# Editing a minibinder against a MarR family regulator

The starting design is a 65-residue minibinder that rests three helices against its target, a MarR family transcriptional regulator. All structures and binding outcomes here are computed, not measured.

Target sequence: MAQVKIKRVYEDASDEDGFRVLVDRLWPRGMSKERLHPDLWAKGLAPSNEARKEFAHKAENFQSFRARYLMELDQSDEASSLAAELLSHDVVTLLYAAKDPQVNHAVILRDWLLSQARAS

Starting binder: SYSWDEMADGIENPKEALRLAAREMRENGFSKEEIREHVVDLADYLFKIPAENPEFQKVLKEVLQ

Folding the sequences together gives this model.
Amino acid sequence: MAQVKIKRVYEDASDEDGFRVLVDRLWPRGMSKERLHPDLWAKGLAPSNEARKEFAHKAENFQSFRARYLMELDQSDEASSLAAELLSHDVVTLLYAAKDPQVNHAVILRDWLLSQARAS
Amino acid sequence: SYSWDEMADGIENPKEALRLAAREMRENGFSKEEIREHVVDLADYLFKIPAENPEFQKVLKEVLQ
């Protein structure tokens, strides 16, 4: 079963990161391709623009955002295909730009990926 | 620098948002084809601007020079 980690894009890369996947829809500001060196930019795993704007990185919106984002992932054929690709690796690290390490979409996406692995 | 995600909500002008995104990618090691693909995606994602829109096509040619 794949190990799924999350790491903010501005933290140092590590050999222990395994397969490095950017899961934001926007490229992180001030970040070079060489510094970040993602193995994949999985835009299809990012929340919709509508969900992102409703969330607005506010803790009080997080539970409603979680419900919406999980629904988007469950209904997306692209997300399912990307999940299968990511889970084919022993270690996957989800890279995200948001400041809050607890209140962000990567936390939700990790939970969803782990649920996909169990269902297969 | 700080996250583009946190800035994008404050940008109301689609042309300026797309120019900024393209400039950021160019300065950070992306090829013209990578920038083209992303700007097309971003125009749809942020603003629902279809790729065939004439004003978008002018911006796209501008940012890829």

Much of the binder gathers around the target loop running from R25 to S32. Binder W4 and L42 lie against target L26, while binder F30 meets target W27, K33 and W41. Nearby, binder D9, E34 and D41 form salt bridges with target R52, K33 and R25, respectively. Each step edits the baseline, meaning the best binder design so far.

## 1. H38F and D41Q

For binding to the target, H38F with D41Q is predicted to be beneficial. Binder H38 touches target W41 and hydrogen-bonds to K43, whereas phenylalanine lies against the hydrophobic target residues L26 and W27. Binder Q41 replaces the salt bridge to target R25 with a hydrogen bond to its backbone, and also touches L26. This step cannot separate the edits, and both enter the baseline.

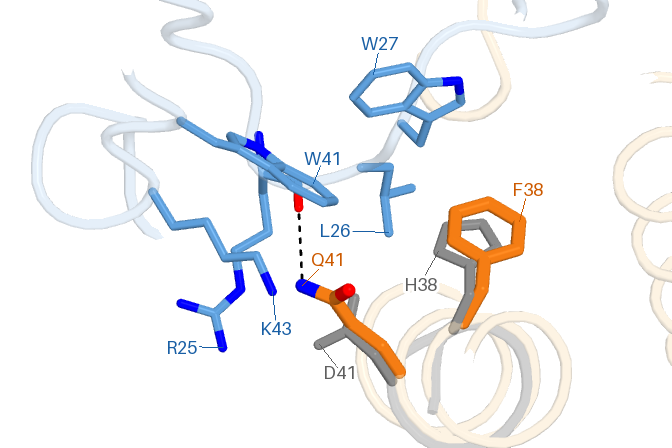
H38F and D41Q near target R25, L26, W27, W41 and K43, with the old binder overlaid on the new pose (old side chains gray, new orange, target blue). In every panel, a dashed line is a polar contact in that particular model; the text follows the consensus of the predictions, so the two can differ.

## 2. N28Q and F30K

Against the baseline, the N28Q and F30K variant loses heavily on predicted affinity. Beforehand, binder N28 lies along target G30, M31 and S32, and binder F30 against target W27 and K33. The variant cannot be placed reliably, so its contacts are unknown, and either edit could be responsible.

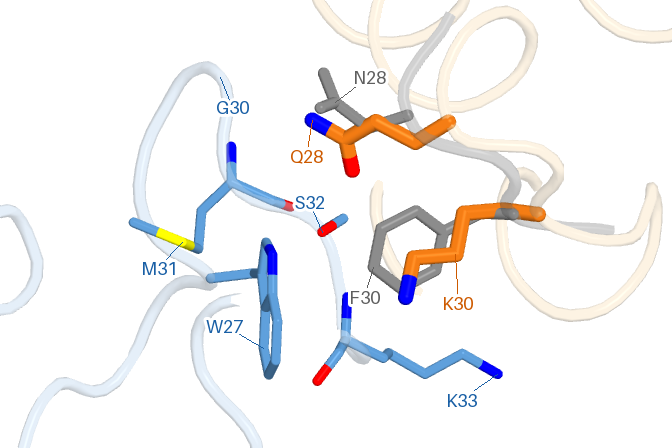
N28Q and F30K overlaid on the baseline pose, near target W27, G30, M31, S32 and K33.

## 3. L46E

The L46E variant is modelled as a worse binder than the baseline. Glutamate keeps leucine's contact with target L26 and adds salt bridges to target R52 and K53. Plausibly, stripping water from a charge beside a hydrophobic residue costs more than the bridges repay.

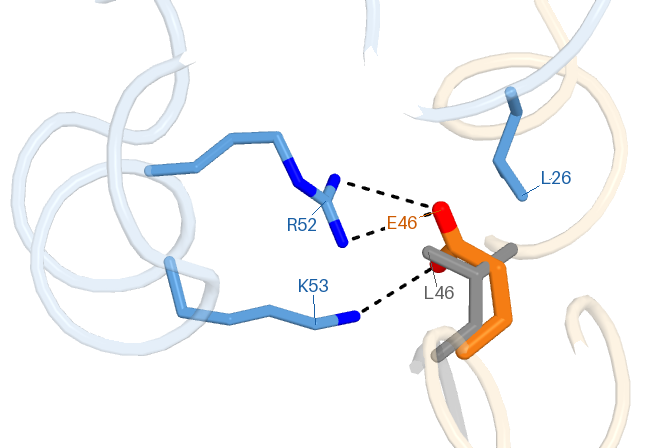
L46E with target L26, R52 and K53.

## 4. E34Y and Y45V

Judged against the baseline, E34Y with Y45V confers diminished predicted binding. Binder position 34 trades its salt bridge with target K33 for contact with W41. At binder position 45, the smaller valine still touches target N49 and R52, but loses R25, L26 and a hydrogen bond to N49. Either loss could matter.

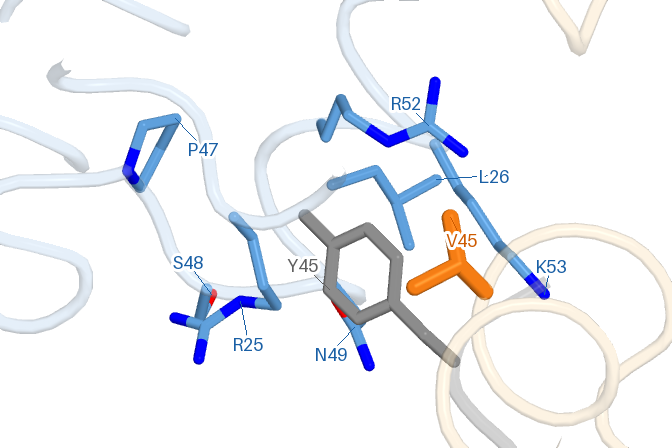
Y45V with target R25, L26, P47, S48, N49, R52 and K53.

## 5. I11L

I11L is expected to leave the binder less able to bind the target. Neither side chain contacts the target consistently, yet binder Q41 loses its hold on target R25 and L26. Leucine's different branching may disturb the binder's own packing.

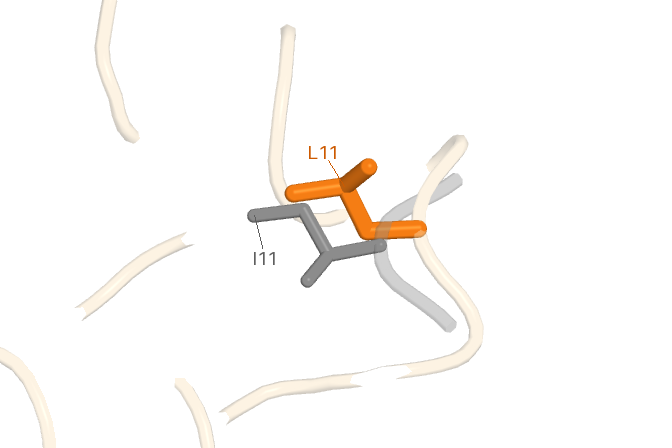
I11L, with no target residue close enough to draw.

## 6. S1N

Relative to the baseline, S1N is predicted to be neutral for binding. Serine's side-chain hydrogen bond to target R8 disappears, but the one from the binder backbone survives, suggesting that this terminal side chain contributes little. The baseline keeps serine.

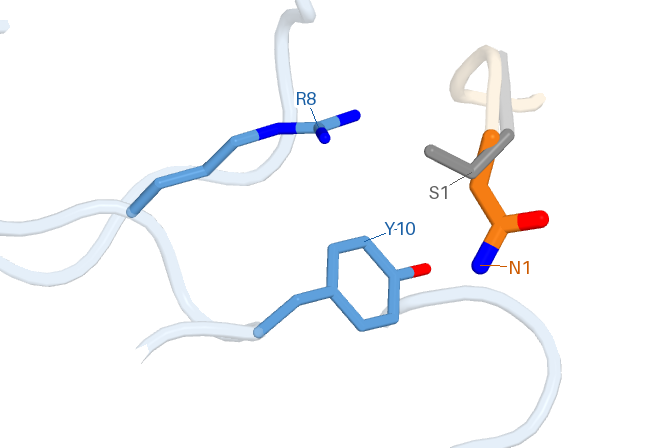
S1N with target R8 and Y10.

## 7. Q41D and L46E

For binding to the target, Q41D with L46E is predicted to be very harmful. Binder D41 forms salt bridges with target R25 and K43, and binder E46 with target R52 and K53, but both positions lose target L26. Extra charge pairs seem a poor substitute for covering that leucine.

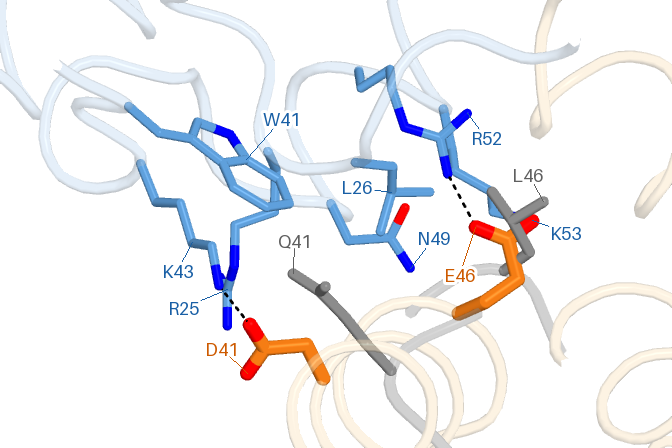
Q41D and L46E with target R25, L26, W41, K43, N49, R52 and K53.

## 8. Q41D

Against the baseline, Q41D alone roughly ties on computed affinity. Glutamine's contacts with target R25 and L26 give way to a salt bridge with K43. Because this restores the starting residue at little cost, H38F probably supplies the gain in step 1. Aspartate appears tolerable while binder L46 remains, though the baseline keeps Q41.

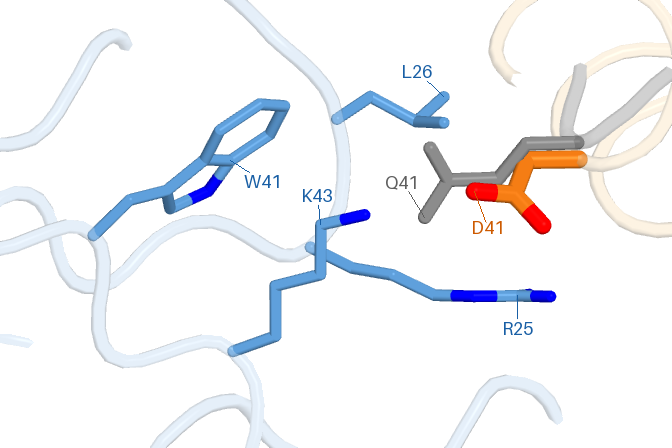
Q41D with target R25, L26, W41 and K43.

## 9. F30E

The F30E variant is predicted to bind worse than the baseline. Phenylalanine rests against target W27 and K33, while glutamate finds no lasting partner. Binder N28 also loses target M31 and S32, and binder E34 loses its salt bridge, so the ring may steady this whole region.

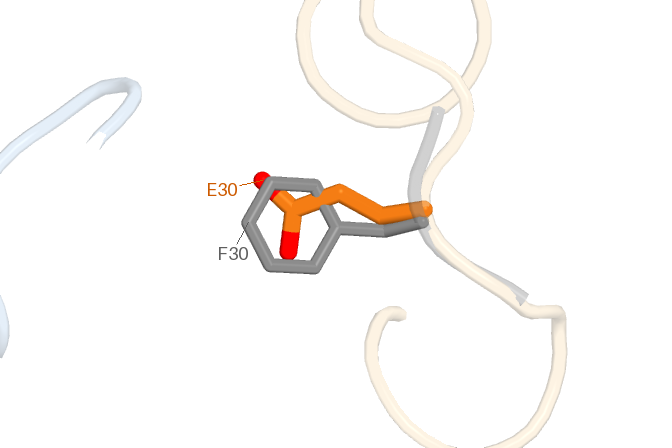
F30E, with the old binder overlaid on the new pose and no target residue close enough to draw.

## 10. N28D and K48G

Together, N28D and K48G confer essentially no change in modelled binding. Binder D28 keeps target G30 but loses M31 and S32. Glycine at binder position 48 removes a positive charge near target K53 and only grazes that residue. A loss and a benefit may cancel, or both may be small. Neither edit is kept.

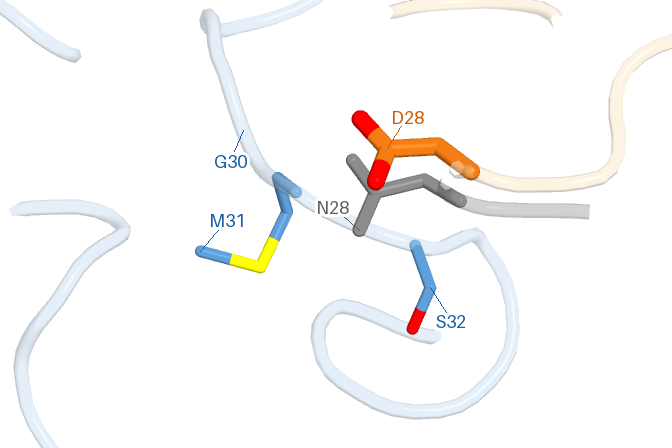
N28D with target G30, M31 and S32.

## 11. E6Y and F30M

E6Y with F30M is expected to leave the binder about as able to bind, in a shifted pose. Binder position 6 loses target H57, A98 and K99. Methionine preserves the contacts with target W27 and K33, suggesting that a flexible hydrophobic chain can stand in for the ring. The baseline is unchanged.

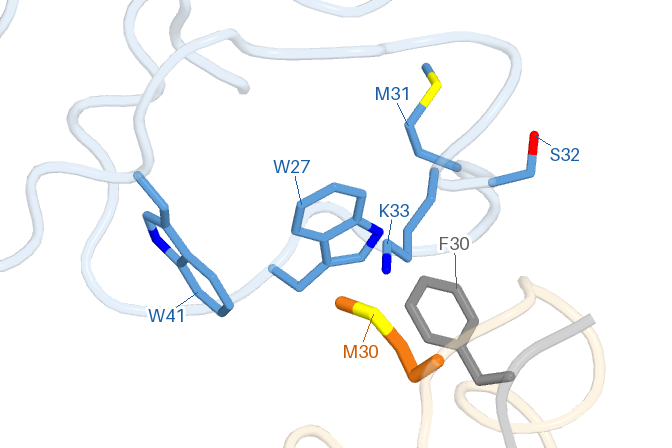
F30M with target W27, M31, S32, K33 and W41.

## 12. F30K

F30K alone is predicted to be strongly detrimental to binding, and no trustworthy pose emerges. Lysine would put a positive charge where phenylalanine meets target W27 and the already positive K33. This edit is enough to account for step 2, and it fits a preference for hydrophobic over charged residues here.

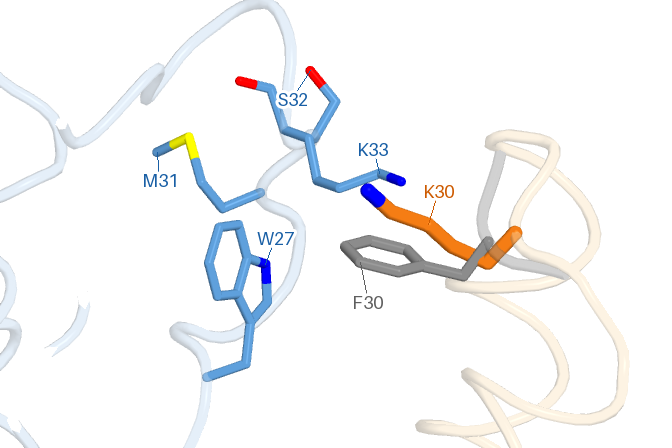
F30K overlaid on the baseline pose, near target W27, M31, S32 and K33.

## 13. E34R

For binding to the target, E34R is computed to be very harmful. Glutamate pairs with target K33, so reversing its charge could turn attraction into repulsion. That remains an inference, because the variant's placement is too uncertain to reveal contacts.

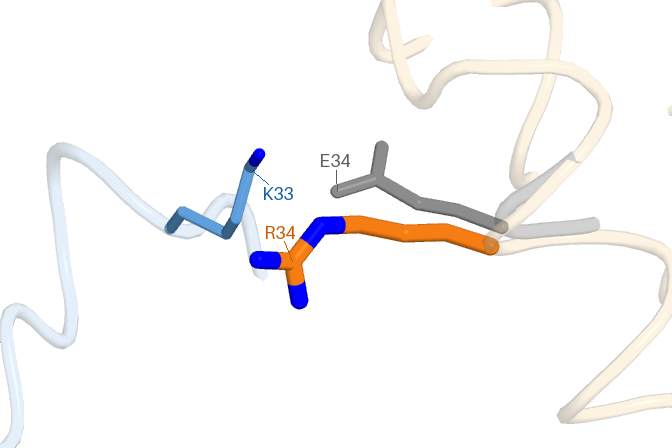
E34R overlaid on the baseline pose, near target K33.

## 14. F38Q

Against the baseline, the F38Q variant wins by a wide margin on predicted affinity. Glutamine keeps the contacts with target L26 and W27 and adds a hydrogen bond to the W27 backbone. The pose shifts, and binder Y2 and W4 gain hydrogen bonds to target R29 and W27, respectively, while some other contacts lapse.

A likely reading is that histidine misses this loop, phenylalanine covers it, and glutamine both covers it and satisfies a polar backbone group. F38Q enters the baseline.

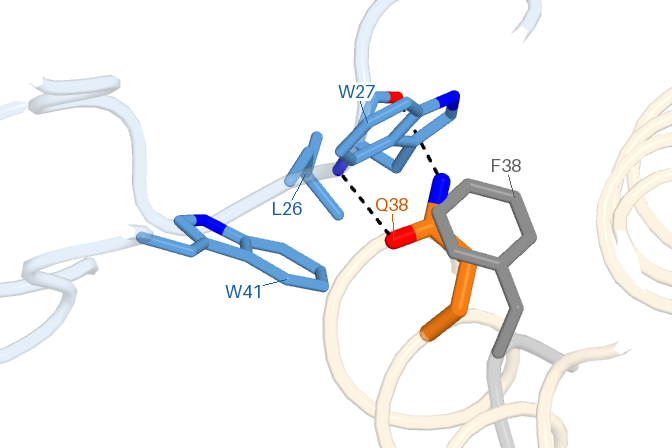
F38Q with target L26, W27 and W41.

## 15. D44Y

The D44Y variant is modelled as a worse binder than the new baseline. Aspartate hydrogen-bonds to target N49 and pairs with K53, despite sitting near the acidic E50. Tyrosine merely brushes N49. The lost polar interactions apparently outweigh any relief from repulsion.

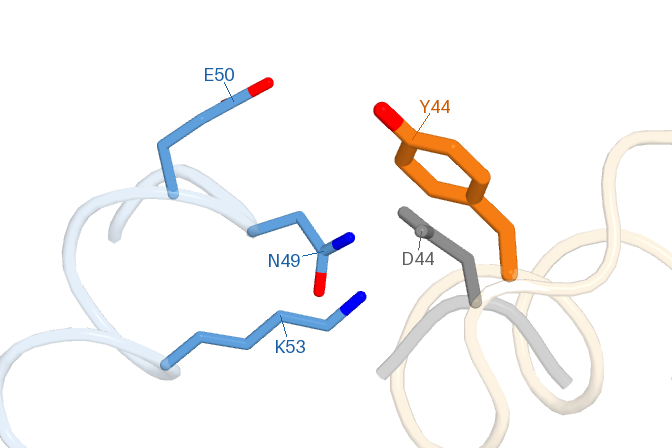
D44Y with target N49, E50 and K53.

## 16. D44W

Judged against the baseline, D44W confers diminished predicted binding. Tryptophan gives up the interactions with target N49 and K53 and makes no stable contact in return. Together with step 15, this suggests that the site suits a short acid better than a bulky ring.

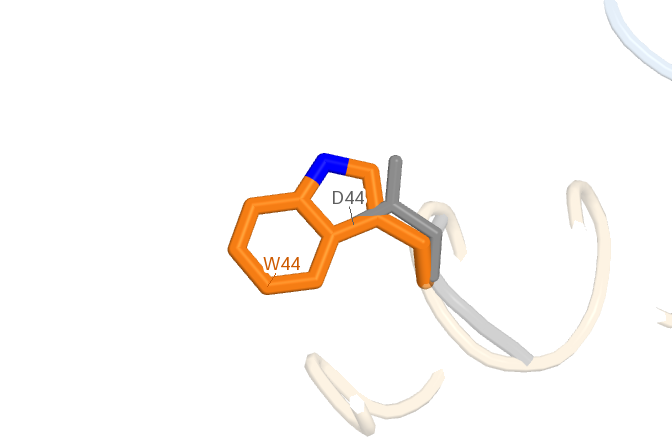
D44W, with the old binder overlaid on the new pose and no target residue close enough to draw.

## 17. E37F

E37F is expected to leave the binder about as able to bind the target. A salt bridge with target K43 gives way to ring contacts with R25 and K43, whose long carbon chains may offer comparable compensation. The baseline keeps glutamate.

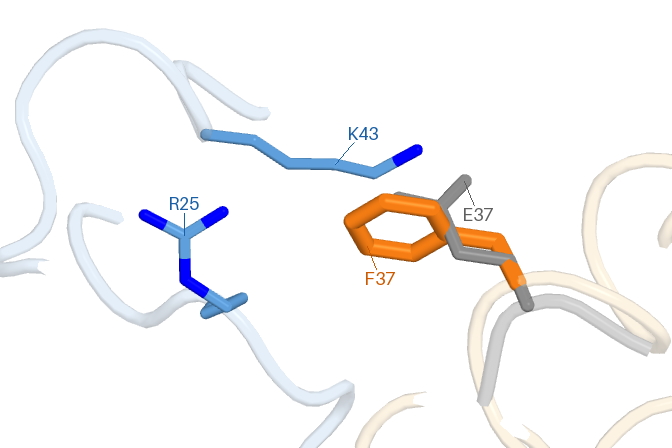
E37F with target R25 and K43.

## 18. E24Y

Relative to the baseline, E24Y is predicted to be strongly detrimental to binding. Tyrosine keeps the hydrogen bond to the target G30 backbone and adds contact with G30 and M31. However, binder M25 loses target W27, and binder N28 loses its hydrogen bonds to the backbone of target M31 and K33. The ring may wedge these neighbours away from the target.

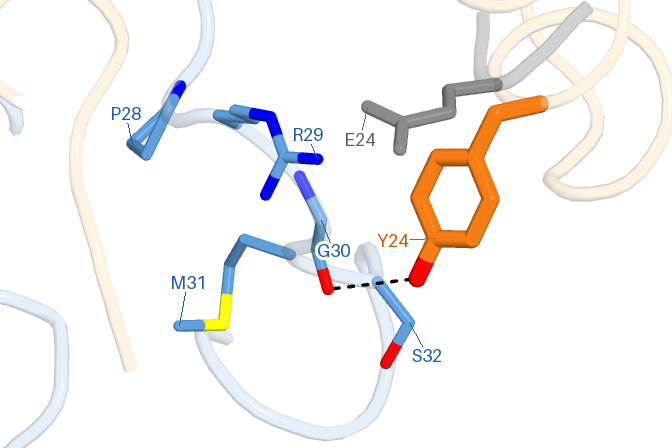
E24Y with target P28, R29, G30, M31 and S32.

## The resulting design and what the target wants

The best design comes from step 14. It differs from the start by H38Q and D41Q and is predicted to bind far better, with a confidently modelled interface.

Final binder: SYSWDEMADGIENPKEALRLAAREMRENGFSKEEIREQVVQLADYLFKIPAENPEFQKVLKEVLQ

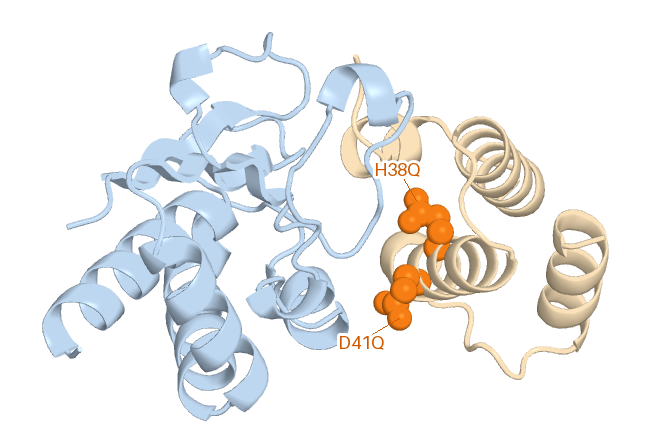
The final complex, with the target pale blue, the binder pale orange and the side chains changed by H38Q and D41Q as orange spheres.

The predictions favor a binder that covers target L26 and W27 while hydrogen-bonding to their loop's backbone. Binder Q38 and W4 do both, supported by hydrophobic M25 and L42. Binder position 30 suits phenylalanine or apparently methionine, while binder E24 and N28 supply polar groups to the target backbone farther along. At position 44, the binder does best with aspartate, which reaches target N49 and K53. Binder positions 1, 37 and 41 tolerate the single edits tried.

The predictions disfavor a charge at binder position 30, glutamate at 46, arginine at 34, large aromatic rings at 24 or 44, and even leucine at 11, away from the interface. Added salt bridges or bulk seem to offer little when they disturb the fit around the target loop.